The site on this HD domain-containing protein from Coemansia poses a problem of mixed chemistry. Acidic and basic side chains lie close together across helices and loops, interspersed with hydrophobic groups and exposed backbone. A binder has to cover the nonpolar parts without stranding a charge or pressing it against one of its own kind.

The target sequence is: MGEKITQLDHALQAAQLAKKDGADEETILAALLHDIGHLCPLADACHKPETTTDIGVVDHDKAGAQYLRKLGFPKKTCELIESHVLAKRYLSAKDPAYHAGLSTASKQSLKLQGGPFTPTEMRDFEKDPLFKQKVQIRKWDDAAKVIGAKSPALDTYRDMAIKTLKLVI

The starting binder, a nanobody, is: QVQLVESGGGLVQAGGTLKLSCAASGSISSASLMAWYRQAPGKQRELVASINNRDETIYADSVKGRFTISKDNAENTLYLRMNSLKPEDTAVYYCKASIYKSSRDYDYWGQGTQVTVSS

This is the structural model for those sequences.
């Protein structure tokens, strides 16, 4: 219980879960890159986060999505990344067991992220054409915390990323 | 589009009290989050306090016990009561609203109000 997984291990596990579930390449890349915004304080190319806290980079989903948009990643990939905190708010409102199972740190960050959705916000989010994929990204994110799990190396996704960048017009 | 206008800043001696107001042009009852940030010269903008639509609050450690965030949906106004002010509280204070709409959170910022705390 003393070992932690790296940001890279987490990203690779989320991508592998997406791949195993048969997600399209834009969604697999979203799972791979969903937390890239936590790296933005370390890179000049990222949008600067408005603040940092003990809980992590505030608005990392928006920062990561903005960075990838500047690099030319597809709209769908960036939208899925931008929305994975919204999916946490949705699941916290929809499923009492999900909310209760969040760690203390995750419950605190939820408050800073706007709290569980209201019924009106839930209904609006459910109308989104990407609703199911936005929720699924969050579920993969939550599951990608297995210490010692074997995952394909980052290079596995190189050709997928190149292909999706070439398809952006 | 929501416009936010802060007021209530000024010069105050250490130990003093100020109450900041942020008047919104649109309804704040629909905001998922309202917050106060501050930025001192040469420093990054930092969170001071936030309140969400369930009235759950978060305070920066540096202001806990001294500052109180509140909102009045009927007056469409966010407040920050600041007690026991210290020179370190000197900054421009900004109001932020995050409004959920069409599967996105939209952030709106005020232009800021100066708070200066003298020794």
């Amino acid at each position: 219980m003393g070992e932690k997984i790296t940001q890279l291990d987490h990203a690779l596990q989320a991508a592998q879960l997406a791949k195993k579930d048969g997600a399209d390449e834009e969604t697999i890349l979203a799972a791979l890159l969903h937390d890239i915004g936590h790296l933005c304080p370390l890179a000049d190319a990222c949008h600067k986060p408005e603040t940092t806290t003990d809980i992590g980079v505030v608005d990392h989903d928006k920062a990561g999505a903005q960075y990838l948009r500047k690099l030319g990643f597809p709209k769908k990939t960036c939208e899925l990344i931008e929305s994975h905190v919204l999916a946490k708010r949705y699941l916290s409102a929809k499923d009492p067991a999900y909310h209760a199972g969040l760690s203390t740190a995750s419950k605190q960050s939820l408050k800073l992220q706007g709290g569980p959705f209201t019924p009106t916000e839930m209904r609006d989010f459910e109308k989104d054409p990407l609703f199911k994929q936005k929720v699924q990204i969050r579920k993969w994110d939550d599951a990608a915390k297995v210490i010692g799990a074997k995952s394909p190396a980052l290079d596995t996704y190189r050709d997928m990323a190149i292909k999706t960048l070439k398809l952006v017009i | 589009q929501v416009q936010l206008v802060e007021s209530g800043g000024g010069l105050v001696q250490a130990g003093g009290t100020l109450k900041l107001s942020c008047a919104a042009s649109g309804s704040i009852s629909s905001a998922s989050l309202m917050a106060w940030y501050r930025q001192a010269p040469g420093k990054q903008r930092e969170l001071v306090a936030s309140i969400n639509n369930r009235d759950e609050t978060i305070y920066a450690d540096s202001v806990k016990g001294r500052f109180t965030i509140s909102k009045d949906n009927a007056e469409n106004t966010l407040y920050l009561r600041m007690n026991s002010l210290k020179p370190e509280d000197t900054a421009v204070y900004y109001c932020k609203a995050s409004i959920y709409k069409s599967s996105r959170d939209y952030d709106y910022w005020g232009q800021g109000t100066q708070v200066t705390v003298s020794s």

Residues are numbered sequentially along each chain, not by an antibody convention. All structures and binding effects described here come from computation, and none has been observed experimentally. Each variant is compared with its parent, the best design up to that point.

## Variant 1: Tyr100→Lys

As a result of Tyr100→Lys in CDR3, much of the predicted affinity is lost. In the parent, the tyrosine rests against the target's Leu86, Phe117, Glu121 and Asp124, and hydrogen-bonds to Asp124 and the backbone of Phe125. Lysine might seem a good partner for those acids, but the variant yields no reliable bound model. A flexible, charged chain probably cannot stand in for a broad ring with a hydroxyl at its tip. Tyr100 stays.

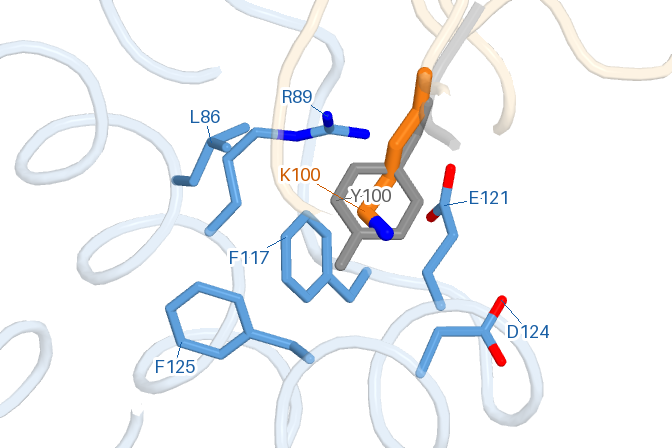
Tyr100→Lys, with the old side chain in gray, the new one in orange and target residues, including Leu86, Phe117 and Asp124, in blue. Dashes in these pictures mark polar contacts in a single prediction; the description keeps to bonds found in a majority of the models.

## Variant 2: Ser50→Ala/Asp107→Gln

With Ser50→Ala in CDR2 and Asp107→Gln in CDR3, the binder is predicted to bind worse. Position 50 only grazes the target's Leu112, before and after. Asp107 has a salt bridge to the target's Lys62 but sits uncomfortably near its Asp59; glutamine sheds the repulsion and the bridge alike, hardly reaching either residue.

The binder's Asp105 picks up a salt bridge to Lys62 while losing its backbone hydrogen bond to it. Hydrogen bonds from Tyr100 to the target's Phe125 backbone and from Ser103 to its Asp128 also go. The loss cannot be assigned to either replacement alone, and neither is kept.

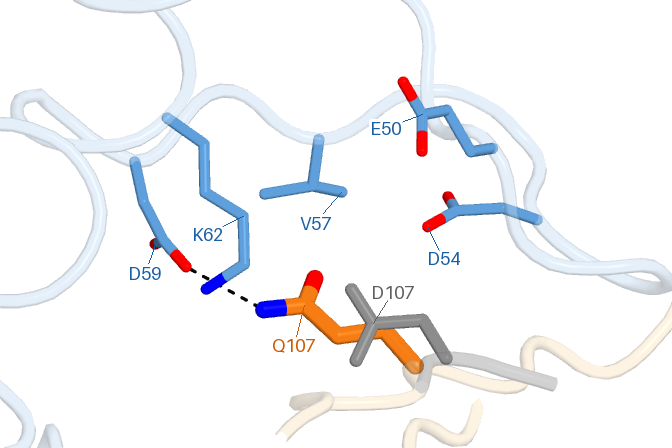
Asp107→Gln, shown with the target's Asp59 and Lys62.

## Variant 3: Asn53→Asp/Ser102→Asp

Under Asn53→Asp in CDR2 and Ser102→Asp in CDR3, the modelled interaction is strongly disfavoured, and no convincing complex emerges. In the parent, Asn53 lies at the fringe of several target residues, including Arg89 and Glu121, and Ser102 brushes the target's Asp124. Each new carboxylate would therefore have an acidic neighbour. Repulsion is a plausible cause, though either replacement could be responsible, and both are dropped.

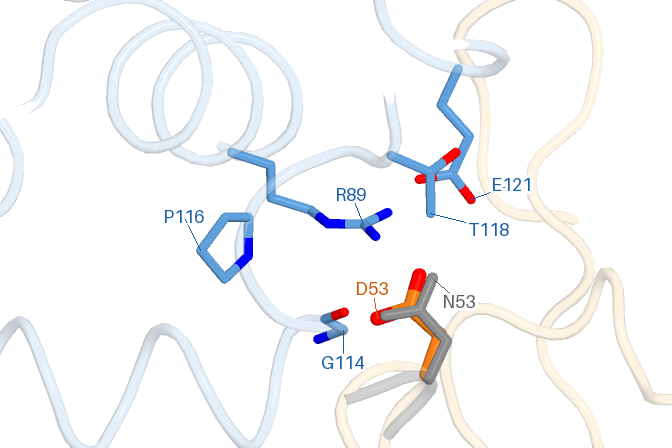
Asn53→Asp, with the variant laid onto the parent's pose near the target's Arg89, Pro116 and Glu121.

## Variant 4: Ser32→Leu

Where Ser32→Leu is made in CDR1, predicted affinity falls steeply. The serine makes only glancing contact with the target's Arg89, Gly114 and Glu121, yet with leucine the binder finds no dependable placement. A branched hydrocarbon may fit poorly among these charged groups and loop backbone. A residue with little contact is not necessarily free to change, and the serine remains.

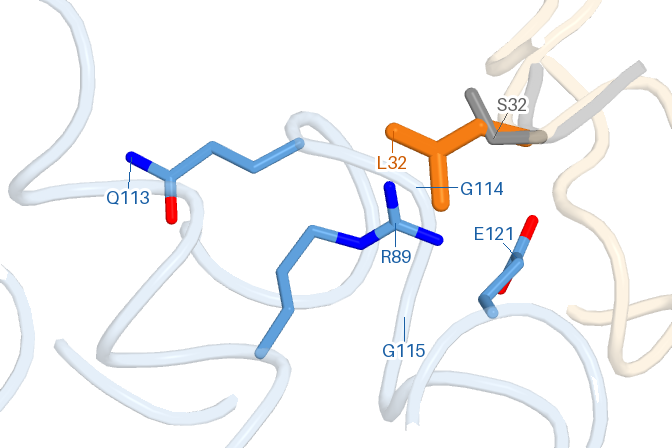
Ser32→Leu, with the variant superimposed on the parent's pose beside the target's Arg89, Gly114 and Glu121.

## Variant 5: Asp107→Thr

Checked in silico, Asp107→Thr looks like an upgrade. Threonine trades the salt bridge with the target's Lys62 for a hydrogen bond, and removes the negative charge next to its Asp59. The likely advantage is relief from repulsion while a polar contact survives, something glutamine does not manage in variant 2.

The gain comes even though the binder's Arg54 loses its hydrogen bond to the target's Phe117 backbone and Asp105 loses its salt bridge to the target's Arg89. This variant becomes the parent.

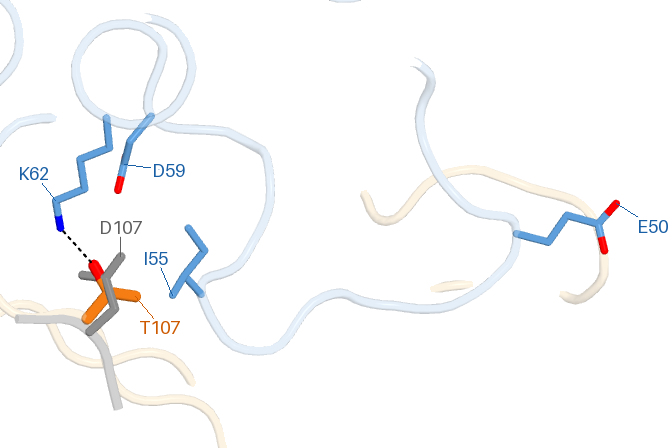
Asp107→Thr, with the target's Asp59 and Lys62 among the residues drawn.

## Variant 6: Asn53→Gln/Asp105→Ser

The paired replacement Asn53→Gln/Asp105→Ser boosts predicted affinity. Glutamine is a methylene longer than asparagine, and it turns marginal contact into hydrogen bonds with the target's Glu121 and the backbone of Pro116. In CDR3, Ser105 gives up the salt bridge that Asp105 makes to the target's Lys62 in this parent, but retains the backbone hydrogen bond. The binder's Ser32 also gains a hydrogen bond to the target's Arg89.

The added reach at 53 is an attractive explanation, but removing an acid at 105 may matter too, and the effects cannot be separated. Both replacements are carried forward with Thr107.

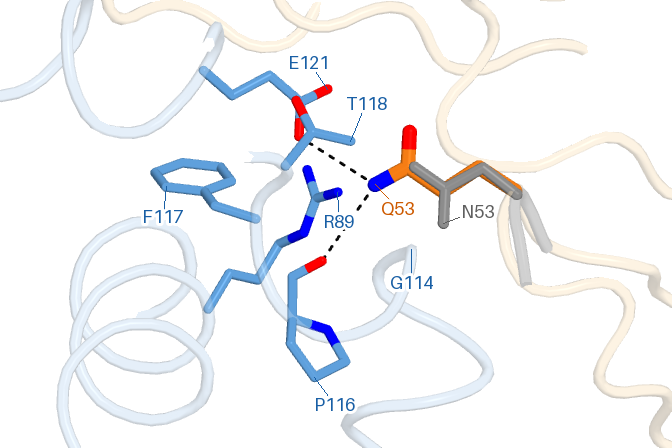
Asn53→Gln, shown against the target's Arg89, Pro116 and Glu121.

## Variant 7: Ser32→Trp

Ser32→Trp costs the binder predicted affinity. The hydrogen bond to the target's Arg89 disappears, and the indole finds no lasting contact in return. CDR2 is disturbed as well: Gln53 lets go of the target's Glu121 and bonds to the Gly114 backbone, while Asn52 and Glu56 stop leaning on the target's Gly114 and Lys111, respectively.

A small hydroxyl seems to suit this position, although size cannot be the whole story, since tryptophan still gives a bound model where leucine, in an earlier parent, does not. Ser32 is retained.

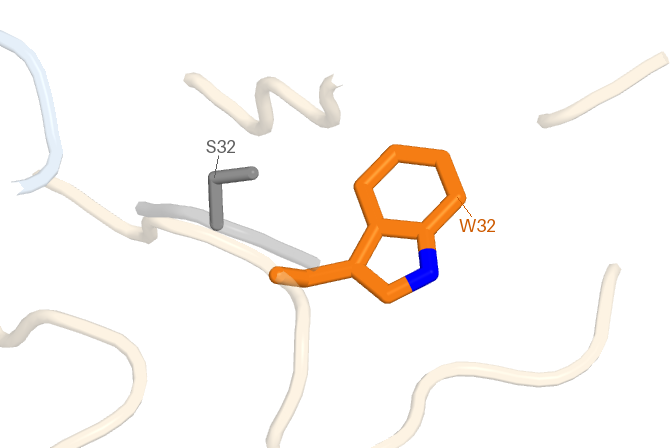
Ser32→Trp, with the parent laid onto the variant's pose and no target residue near enough to be drawn.

## Variant 8: Leu33→Glu/Tyr100→Arg

Carrying Leu33→Glu in CDR1 and Tyr100→Arg, the binder is expected to bind far worse, and it has no trustworthy pose. In the parent, Leu33 lies against the target's Leu112, and Tyr100 covers the patch around the target's Leu86, Phe117 and Phe125. Each replacement puts a charge where nonpolar surfaces meet. The lysine result makes position 100 a suspect, but the share due to Glu33 is unknown. The parent is unchanged.

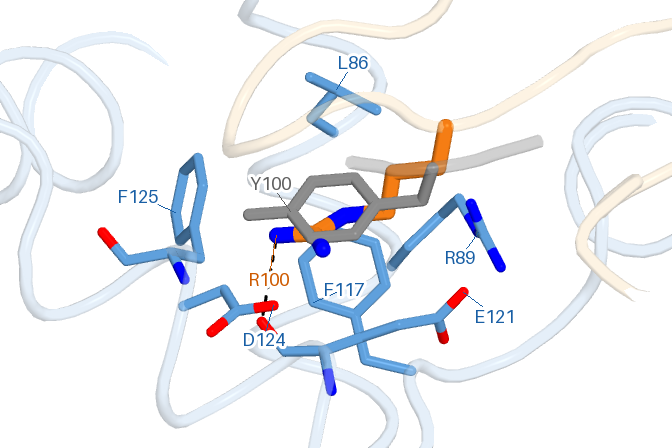
Tyr100→Arg, with the target's Leu86, Phe117, Asp124 and Phe125 around it.

## Variant 9: Ser105→Tyr

Under Ser105→Tyr, the computed interaction is heavily disfavoured. Locally the tyrosine looks productive: it keeps the backbone hydrogen bond to the target's Lys62, adds contact with Leu86 and hydrogen-bonds to the Gln113 backbone. However, the binder's Tyr100 loses its hydrogen bonds to the target's Asp124 and Phe125 backbone. Both rings touch Leu86, so the newcomer may be nudging Tyr100 out of its more valuable position. The serine stays.

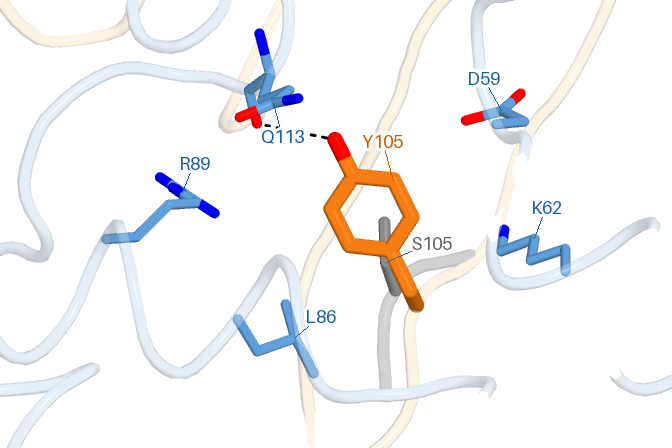
Ser105→Tyr, shown with the target's Lys62, Leu86 and Gln113.

## Variant 10: Tyr100→Leu

Where Tyr100→Leu is made, predicted affinity drops. Leucine still contacts the target's Leu86, Phe117 and Glu121, but no longer reaches Asp124 or Phe125, and it has no hydroxyl to offer. The backbone hydrogen bonds from the binder's Ser102 and Ser103 to Asp124 are lost too.

The penalty is milder than with lysine. Hydrophobic bulk apparently does part of the job, while the full tyrosine also helps hold the neighbouring loop against the target. Tyr100 is kept.

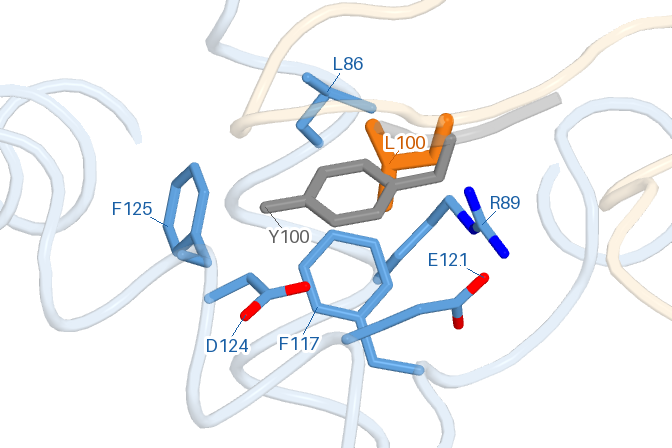
Tyr100→Leu, among the target's Leu86, Phe117, Glu121, Asp124 and Phe125.

## Variant 11: Gln53→Arg

Computationally, Gln53→Arg looks like a wash. Glutamine's hydrogen bonds to the target's Pro116 backbone and Glu121 give way to a salt bridge with Glu121 and contact with Thr118. The guanidinium also comes close to the target's Arg89, so attraction and repulsion may roughly cancel. Gln53 remains in the parent.

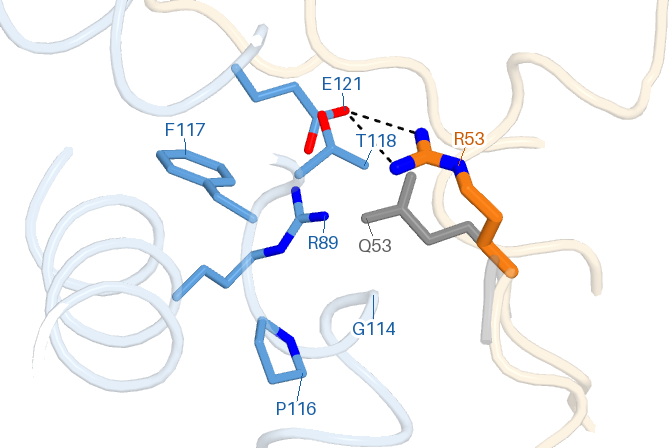
Gln53→Arg, with the target's Arg89, Thr118 and Glu121.

## Variant 12: Leu33→Met

The Leu33→Met replacement leaves predicted affinity about where it was. Methionine sits against the target's Leu112 just as leucine does, which suggests that this contact needs a medium-sized nonpolar group more than a particular shape. With nothing gained, leucine is retained.

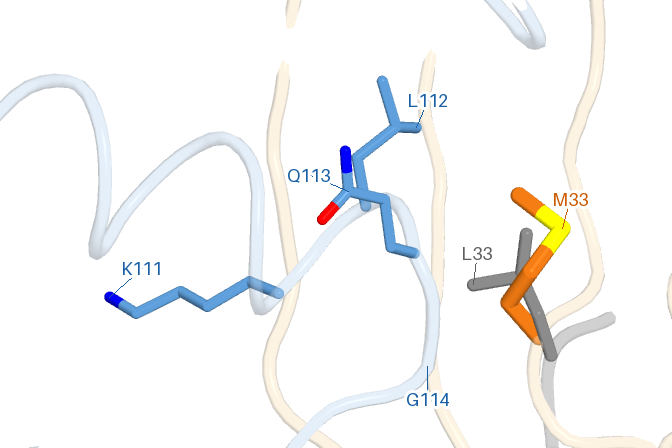
Leu33→Met, beside target residues Lys111 through Gly114.

## Variant 13: Ser105→Arg

With Ser105→Arg, affinity is predicted to be neither gained nor lost. Arginine preserves the backbone hydrogen bond to the target's Lys62, lies along that residue and forms salt bridges with the target's Asp59 and Asp61. The contacts do not explain the lack of gain, though ordering and desolvating a long charged chain can offset such bridges. Unlike tyrosine here, arginine leaves the hydrogen bonds of the binder's Tyr100 intact. Ser105 stays.

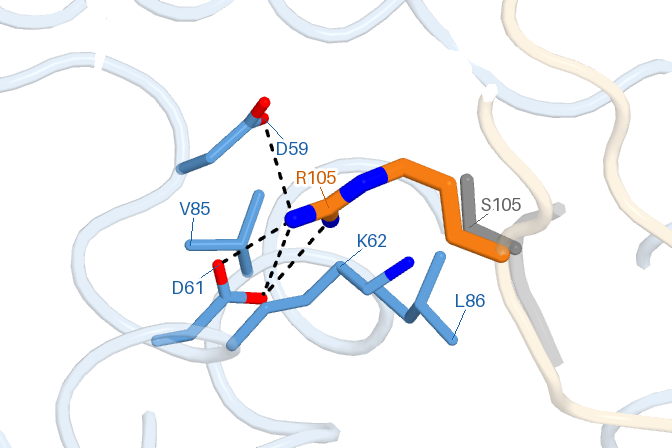
Ser105→Arg, near the target's Asp59, Asp61 and Lys62.

## Variant 14: Glu56→Asp

After Glu56→Asp in CDR2, the binder is expected to bind much as before. Either acid rests against the target's Lys111 without a modelled salt bridge, so shortening the side chain presumably has no precise charge pairing to disrupt. The parent keeps glutamate.

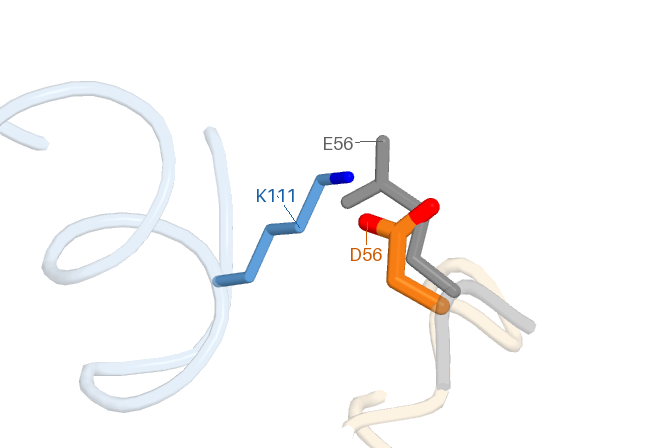
Glu56→Asp, next to the target's Lys111.

## Variant 15: Ser32→Asp

Under Ser32→Asp, the predicted interaction is severely disfavoured. One might expect serine's hydrogen bond to the target's Arg89 to become a salt bridge, but no credible complex is found. The target's Glu121 is also nearby and may repel the carboxylate. Taken with leucine and tryptophan, this suggests a position suited to something small, polar and uncharged. The replacement is discarded.

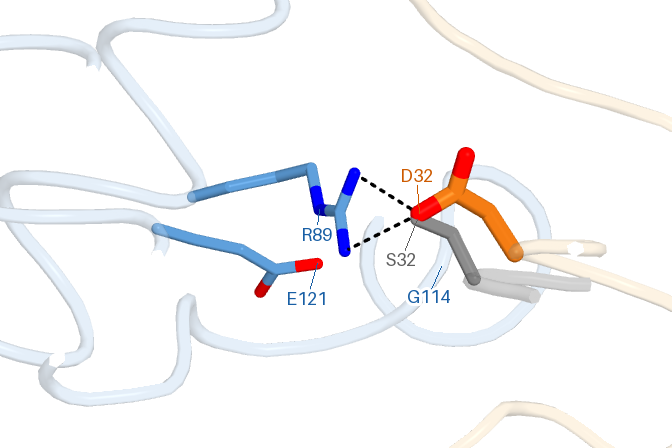
Ser32→Asp, with the target's Arg89, Gly114 and Glu121.

## What the target asks of a binder

The best design is variant 6, which differs from the start by Asn53→Gln/Asp105→Ser/Asp107→Thr. It is predicted to bind far better than the starting nanobody, with moderate confidence in the modelled interface.

Its sequence is: QVQLVESGGGLVQAGGTLKLSCAASGSISSASLMAWYRQAPGKQRELVASINQRDETIYADSVKGRFTISKDNAENTLYLRMNSLKPEDTAVYYCKASIYKSSRSYTYWGQGTQVTVSS

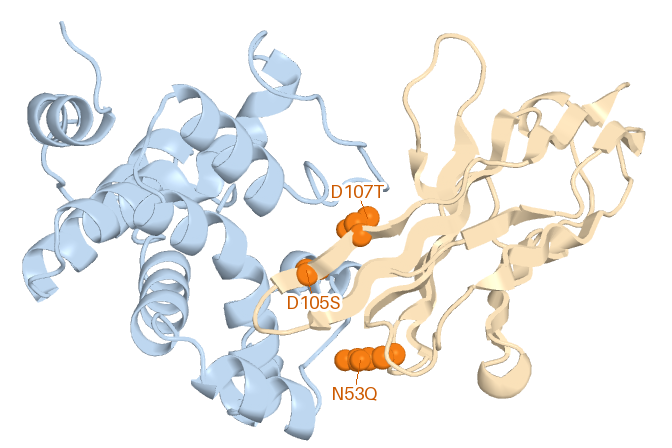
The whole final complex, with the target in pale blue, the binder in pale orange and side chains that differ from the start as orange spheres.

The predictions favour tyrosine at binder position 100, with its ring against the target's Leu86, Phe117 and Phe125 and hydrogen bonds to Asp124 and the Phe125 backbone. Next to it, the binder's Ser102 and Ser103 engage the target's Asp124, and Ser103 also reaches Asp128. The target's Leu112 is covered by the binder's Leu47, Ile58 and Leu33, where methionine serves about as well.

Along the target stretch from Lys111 to Phe117, the binder's Asn52, Gln53 and Arg54 hydrogen-bond to backbone. Position 53 suits a long donor that reaches the target's Glu121, whether glutamine or arginine, and position 56 accepts either acid. Serine is preferred at 32, facing the target's Arg89.

Near the target's Asp59 and Lys62, the binder's Lys96 provides a salt bridge to Asp59, and position 105 bonds to Lys62 through its backbone, tolerating serine or arginine. Threonine is favoured over aspartate at 107. Its hydrogen bond to Lys62 is not evident in the final model, so losing the charge may be the main benefit.

The predictions argue against giving up Tyr100, placing a competing ring at 105, adding bulk or negative charge at 32, and setting acids beside the target's own. On this mixed surface they favour neutral hydrogen-bonding groups, and none of the added charges brings a predicted gain.